Nanobody design against a Rhodobacterales transglycosylase SLT domain-containing protein

The target is a transglycosylase SLT domain-containing protein from Rhodobacterales.

Target sequence: MQEEKPGWFAAMRKTEEKWGVPVAVQLATIARESSFRADARPTKRVGSSIFARDVPLSSAYGYAQAIDGTWEGYISDTGRRGADREDFSDASDFIGWYMNSNARVNGVPVTDAYNQYLAFHEGKAGFARGSYRKKTWLPGVARDVQNWAGIYHRQLMTCSSY

Starting nanobody, numbered sequentially along the chain: QVQLVESGGGPVEAGGSLRLSCAASGRSFMIASVAWFRQAPGKEREFLSVLRLIDGSTSIADSVKGRFTMSRDPAKITVYLQMNGLKPEDTAVYYCAATANMFGSPLDREDEYDDWGQGTQVTVSS

A model of the two together, with the target as the first chain:
């Protein structure tokens, strides 16, 4: 695991030390949000035939799929004005900041991948109102994120180079 | 970024059995599912089976159901295709493929897979 991308795991360990969010939770969140792609952006195809083109569905971008407003809040809170959604270390730090903030605001432990993902997707205020209950597909996705976090946790516990 | 290496192919007599292996390396933490495909000479690539790593569940193509089974080694990122009752029409190059798609799309289409092995030849003689 670590031998594939040592810089990524060093960044995620730093995030865990700083914000308390386990490496396994960060991995599962990034896997869900971007499939580990630096330039991920949700699009839909508009137009017809040879004139069709892809347009963004939202401002979500990068490894963590942060939207503009939330990313701007992260920069304002942390002072990290040069942070880049395409940079893995910055995306990792953003996830740590966000989930740590959700732990303070909503009482969700940073180790609770299921509820942390619900809040990550719906926003901290939306999570508090239970907005995920109206999206019957979303709790299923959050359960998958939790299961992947468990798989990654077990892999990390057996890896001596971690 | 994921590398897949098939092994276990070779010649076999009709009615015999083979066990193919697919070993993953590189960024193997990115693998969500592993599938087996095959391509006979002059034919299009055919889906055989897929294993989802999240729960170990498998799906098997009707054409080989009852003869082929897929499994994994939980200690390694290695998946297997057990092929029993082999027939001359099973002669093909067998490929494993991996996807990072962690959520429920159809996984029997080759365009769902980004990483492919080099293939291993299976030749079934009568």
């Amino acid at each position: 695991m670590q031998e594939e991308k040592p810089g990524w795991f060093a960044a995620m360990r730093k995030t865990e030390e700083k914000w308390g969010v386990p490496v396994a939770v960060q991995l599962a969140t990034i896997a869900r949000e971007s499939s580990f792609r630096a330039d991920a952006r949700p699009t839909k195809r508009v137009g017809s035939s040879i004139f069709a083109r892809d347009v963004p569905l939202s401002s979500a971008y990068g490894y963590a799929q942060a939207i503009d407003g939330t990313w701007e809040g992260y920069i304002s809170d942390t002072g990290r004005r040069g942070a880049d959604r395409e940079d893995f270390s910055d995306a990792s730090d953003f996830i740590g900041w966000y989930m740590n903030s959700n732990a303070r605001v909503n009482g969700v432990p940073v180790t609770d991948a299921y509820n942390q993902y619900l809040a990550f997707h719906e926003g901290k205020a939306g999570f508090a109102r239970g907005s995920y209950r109206k999206k019957t597909w979303l709790p299923g996705v959050a359960r998958d994120v939790q299961n992947w976090a468990g798989i990654y946790h077990r892999q990390l516990m057996t890896c001596s180079s971690y | 970024q994921v590398q897949l290496v098939e092994s276990g192919g070779g010649p076999v007599e009709a009615g015999g059995s083979l066990r193919l292996s697919c070993a993953a390396s590189g960024r193997s933490f990115m693998i969500a599912s592993v599938a087996w495909f095959r391509q006979a000479p002059g034919k299009e690539r055919e889906f055989l089976s897929v294993l989802r790593l999240i729960d170990g569940s498998t799906s098997i193509a009707d054409s080989v159901k009852g003869r082929f089974t897929m499994s994994r080694d939980p200690a390694k990122i290695t998946v297997y295709l057990q092929m029993n009752g082999l027939k001359p029409e099973d002669t093909a190059v067998y490929y494993c493929a991996a996807t990072a798609n962690m959520f429920g799309s159809p996984l029997d289409r080759e365009d769902e897979y980004d990483d492919w092995g080099q293939g291993t030849q299976v030749t079934v003689s009568s």

Nothing here is measured: all structures and effects on binding are model predictions.

The first round swaps the binder's Ile54 to Gly in CDR2 and Met102 to Tyr in CDR3. In the model, the pair seems to hurt binding. Neither this variant nor the starting design is placed reliably on the target, so contacts cannot explain the difference. The starting design remains the baseline.

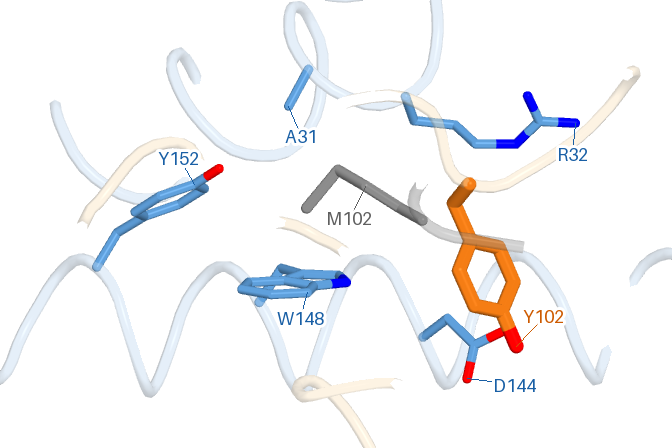
Met102 to Tyr near target Ala31, Arg32 and Trp148, with the old side chain gray, the new one orange and target residues blue. Throughout, dashed lines are the polar contacts of just the one model drawn; some don't hold up in repeat predictions, and the text doesn't count them.

Next comes Ser28 to Thr in CDR1. According to the structural model, this increases binding. The design now settles into a definite pose, yet Thr28 has no lasting contact with the target. Its extra methyl group may help indirectly by restricting the loop's shape. Thr28 joins the baseline.

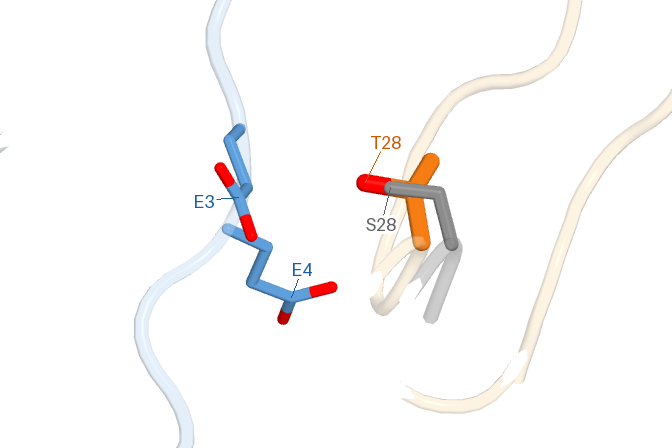
Ser28 to Thr, with target Glu3 and Glu4.

Round three combines Phe29 to Ile, Ile54 to Leu and Phe103 to Leu. The binder is predicted to grip the target far worse. In the baseline, Phe29 nestles among target Trp8, Phe9, Leu27, Phe36 and Tyr152, with a backbone hydrogen bond to Tyr152. The binder's Ile54 and Phe103 both lie against target Asp144 and Trp148. The variant has no dependable pose, which suggests that shape matters as well as hydrophobicity, though no one swap can be blamed. All are dropped.

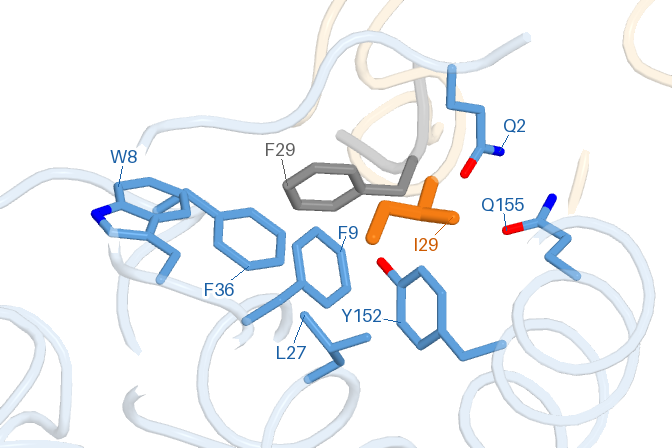
Phe29 to Ile, with target Trp8, Phe9, Leu27, Phe36 and Tyr152.

With Met30 to Leu, Ala100 to Met and Arg109 to Ala, the binder may well bind less avidly, by the model's estimate. Beforehand, Met30 rests on target Phe36, Ala100 grazes target Ser35 and Arg109 makes no consistent contact. The variant cannot be placed with confidence, leaving the cause unclear, and the baseline stands.

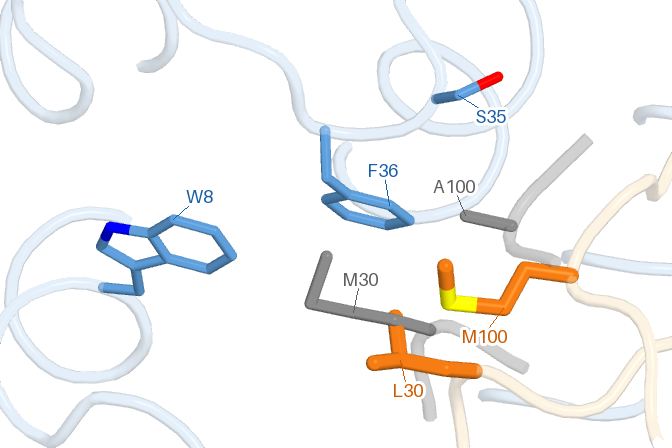
Met30 to Leu and Ala100 to Met, with target Trp8, Ser35 and Phe36.

For Met30 to Leu with Met102 to Phe, the call is that predicted binding is sharply up. Leu30 rests on target Phe36 as Met30 did. Phe102 keeps the methionine's contacts with target Ala31 and Trp148, adds Ser35 and Phe36, and hydrogen-bonds to Ser35 through its backbone. The backbone of binder Ala100 also bonds to Ser35, while binder Phe103 leaves target Val141, Asp144 and Val145. A rigid ring between the target's aromatics plausibly seats CDR3 better, although Leu30 may share the credit. Both swaps enter the baseline.

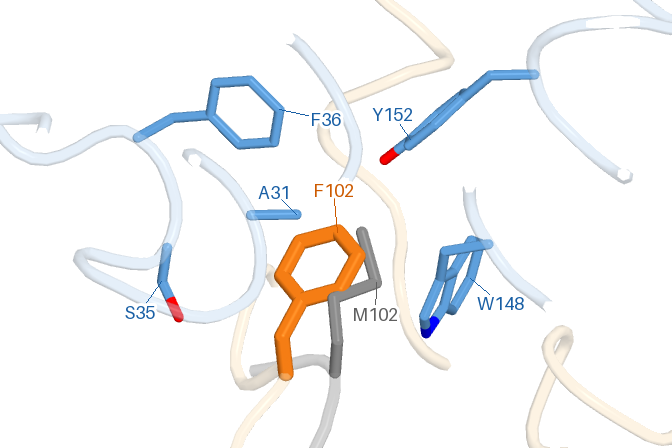
Met102 to Phe, with target Ala31, Ser35, Phe36 and Trp148.

Round six tries Thr28 to Pro and Phe102 to Leu. The pair seems to hurt modelled binding badly. Thr28 only brushes target Met1 in the baseline, whereas Phe102 is central to the interface, and the variant loses any clear pose. Leucine may be unable to replace the ring's flat surface, or proline may distort CDR1. Neither is kept.

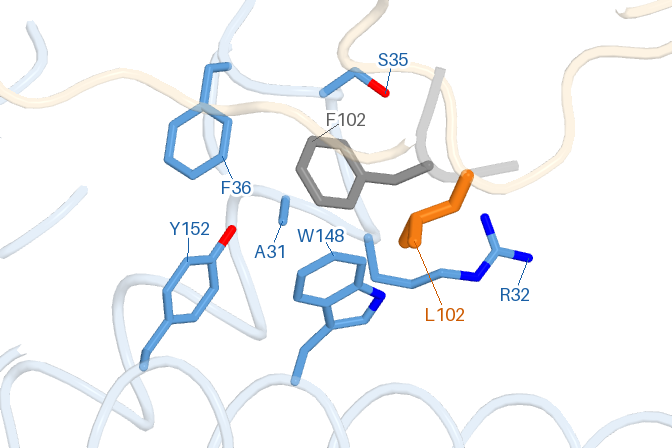
Phe102 to Leu, laid onto the baseline pose, with target Ala31, Ser35, Phe36 and Trp148.

The next swaps are Asn101 to Leu and Phe103 to Tyr. According to the model, they decrease binding. Leu101 gives up the asparagine's light touch on target Ser35. Where Phe103 lay along target Arg32, Glu33 and Ser34, Tyr103 holds only Arg32. The binder also loses Phe102's hydrogen bond to Ser35 and Arg27's contact with target Trp8. Either swap could have nudged CDR3 away from this stretch, and the baseline is unchanged.

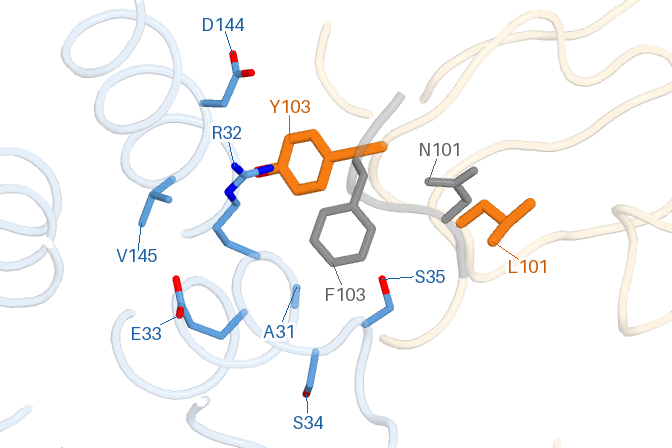
Phe103 to Tyr and Asn101 to Leu, with target Arg32, Glu33, Ser34 and Ser35.

With Ala32 to Ser in CDR1 and Gly56 to Asp in CDR2, the binder is expected to grip the target better. Ala32 scarcely reaches target Trp148, but Ser32 sits against it. Position 56 stays clear of the target either way, and binder Arg27 loses its contact with target Trp8. The slightly larger serine may close a small gap, though an indirect contribution from Asp56 is possible. Both are carried forward.

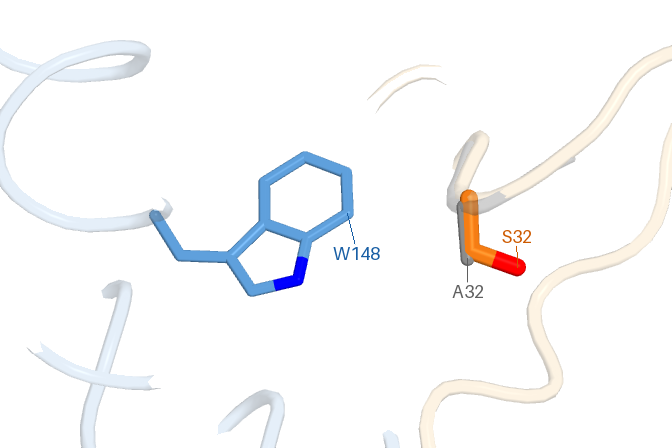
Ala32 to Ser, with target Trp148.

After Arg27 to Tyr and Phe102 to His, the binder may well bind less avidly, the prediction suggests. Tyr27 removes a positive charge from beside target Lys5, keeps that contact and adds a hydrogen bond to the backbone of target Gln2. His102 retains target Ala31, Phe36, Trp148 and the backbone bond to Ser35, but no longer packs against Ser35. Since the changes at 27 look helpful, the smaller, more polar ring at 102 is the likelier cost. The baseline keeps neither.

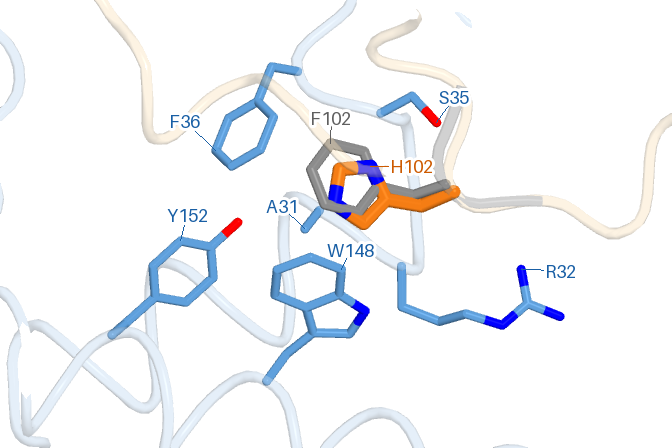
Phe102 to His, with target Ala31, Ser35, Phe36 and Trp148.

The call for Leu30 to Ala with Ala100 to Lys is that computed binding is steeply down. Ala30 still meets target Phe36 and Lys100 keeps the backbone bond to target Ser35, but the binder's pose shifts. The contacts alone do not explain the loss. Alanine may cover too little of Phe36, or lysine's charge may be hard to accommodate. Both swaps are discarded.

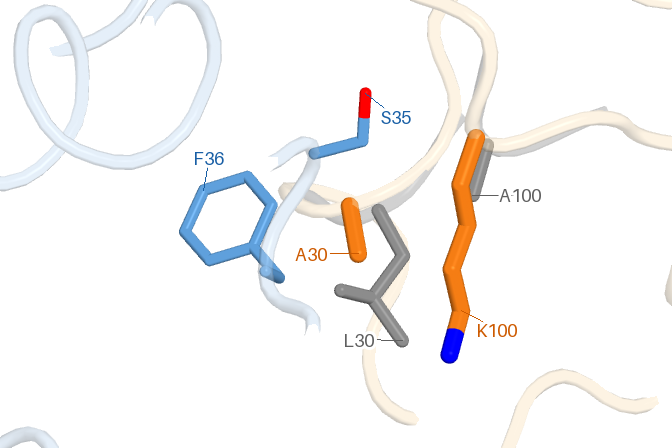
Leu30 to Ala and Ala100 to Lys, with target Ser35 and Phe36.

Round eleven brings Gly26 to Asp and Ile54 to Glu. These seem to hurt predicted binding severely. In the baseline, Gly26 skims target Glu3 and Glu4, and Ile54 leans on target Asp144, Asn147 and Trp148. The variant has no reliable pose. Each swap would put a negative charge beside acidic target residues, so repulsion is a reasonable guess, along with the loss of isoleucine's hydrophobic surface. The baseline stays.

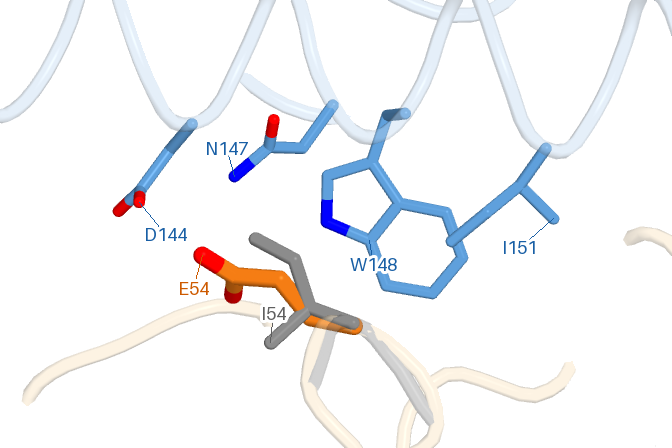
Ile54 to Glu, laid onto the baseline pose, with target Asp144, Asn147 and Trp148.

Then come Gly26 to Trp and Phe29 to Glu. According to the structural model, they greatly decrease binding. Phe29 had filled the pocket lined by target Trp8, Phe9, Phe36 and Tyr152, and the variant finds no convincing pose. Burying a carboxylate among those rings would probably be costly, and tryptophan may also be too bulky at 26. Neither swap is retained.

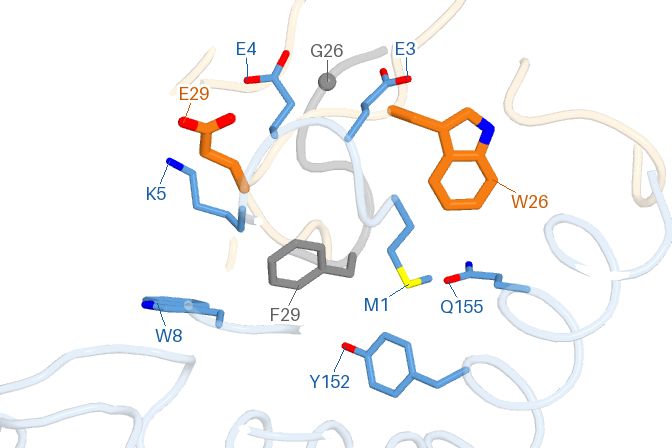
Phe29 to Glu and Gly26 to Trp, laid onto the baseline pose, with target Glu3, Glu4, Trp8 and Tyr152.

With Gly26 to Leu and Ser32 to Lys, the modelled binder grips the target far worse. Its placement becomes uncertain, and a long, charged lysine may not fit where Ser32 meets target Trp148. However, Asp, Trp and Leu at 26 have all accompanied a lost pose, so CDR1 may also need glycine's flexibility or small size there. The baseline holds.

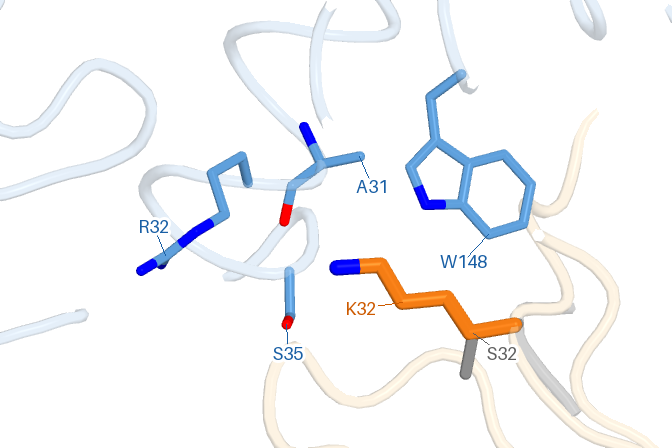
Ser32 to Lys, laid onto the baseline pose, with target Ala31, Arg32, Ser35 and Trp148.

With Arg27 to Ile, Ala100 to Met and Pro106 to Asp, the binder may well bind more avidly, going by the model. Arg27 had held its positive charge close to target Lys5, whereas neutral Ile27 lies against both Glu4 and Lys5. Met100 preserves the backbone bond to target Ser35, and position 106 has no stable contact before or after. Relief of charge repulsion is a plausible reason, but the swaps are not separated. All three join the baseline.

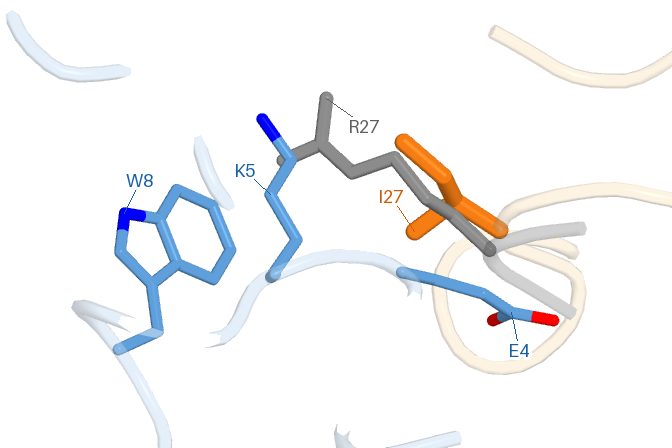
Arg27 to Ile, with target Glu4, Lys5 and Trp8.

For Ser32 to Ala, Met100 to Ala and Arg109 to Glu, the call is that predicted binding is down. Ala32 again only grazes target Trp148, Ala100 keeps the backbone bond to target Ser35, and position 109 remains off the interface. Binder Leu53 picks up Trp148, while Phe29 loses target Met1. The result fits a benefit from Ser32, though the other swaps could also account for it. None is kept.

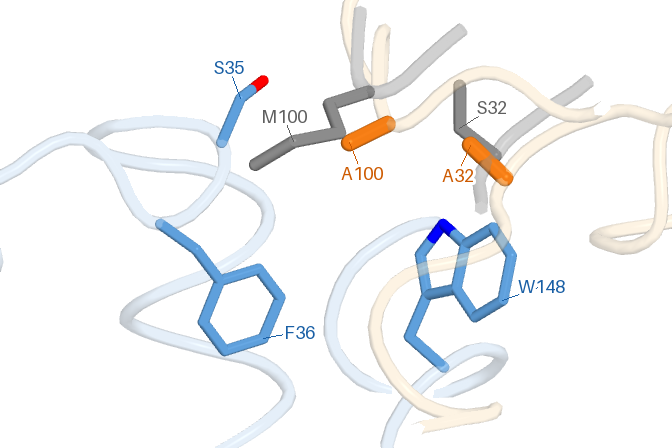
Met100 to Ala and Ser32 to Ala, with target Ser35, Phe36 and Trp148.

The best design overall is the baseline from round fourteen. It differs from the start by Ile27, Thr28, Leu30, Ser32, Asp56, Met100, Phe102 and Asp106, and is predicted to bind far better, with a confidently modelled interface.

Final sequence: QVQLVESGGGPVEAGGSLRLSCAASGITFLISSVAWFRQAPGKEREFLSVLRLIDDSTSIADSVKGRFTMSRDPAKITVYLQMNGLKPEDTAVYYCAATMNFFGSDLDREDEYDDWGQGTQVTVSS

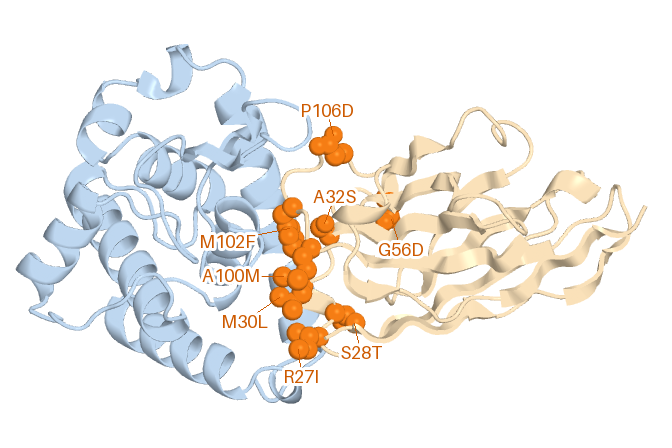
The whole final complex, with the target pale blue, the binder pale orange and the side chains that differ from the start as orange spheres.

Against this target, the predictions favor a largely hydrophobic interface built on three binder phenylalanines. Phe29 fills the pocket of target Trp8, Phe9, Leu27, Phe36 and Tyr152. Phe102 sits among target Ala31, Phe36 and Trp148, and Phe103 follows target Arg32 to Ser34. Backbone hydrogen bonds run from binder positions 100 and 102 to target Ser35, and from 29 to target Tyr152.

Around that core, the model prefers a neutral isoleucine at 27 beside target Lys5, leucine at 30 on Phe36, and a small serine at 32 and a hydrophobic isoleucine at 54 against Trp148. Thr28 appears to help indirectly and is the only swap tested alone, so the other preferences are inferred from combinations. The predictions argue against replacing Gly26 or any of the three phenylalanines, shrinking Leu30 to alanine, placing lysine at 32 or 100, and putting acidic side chains in the aromatic pocket or beside the target's Glu3, Glu4 and Asp144.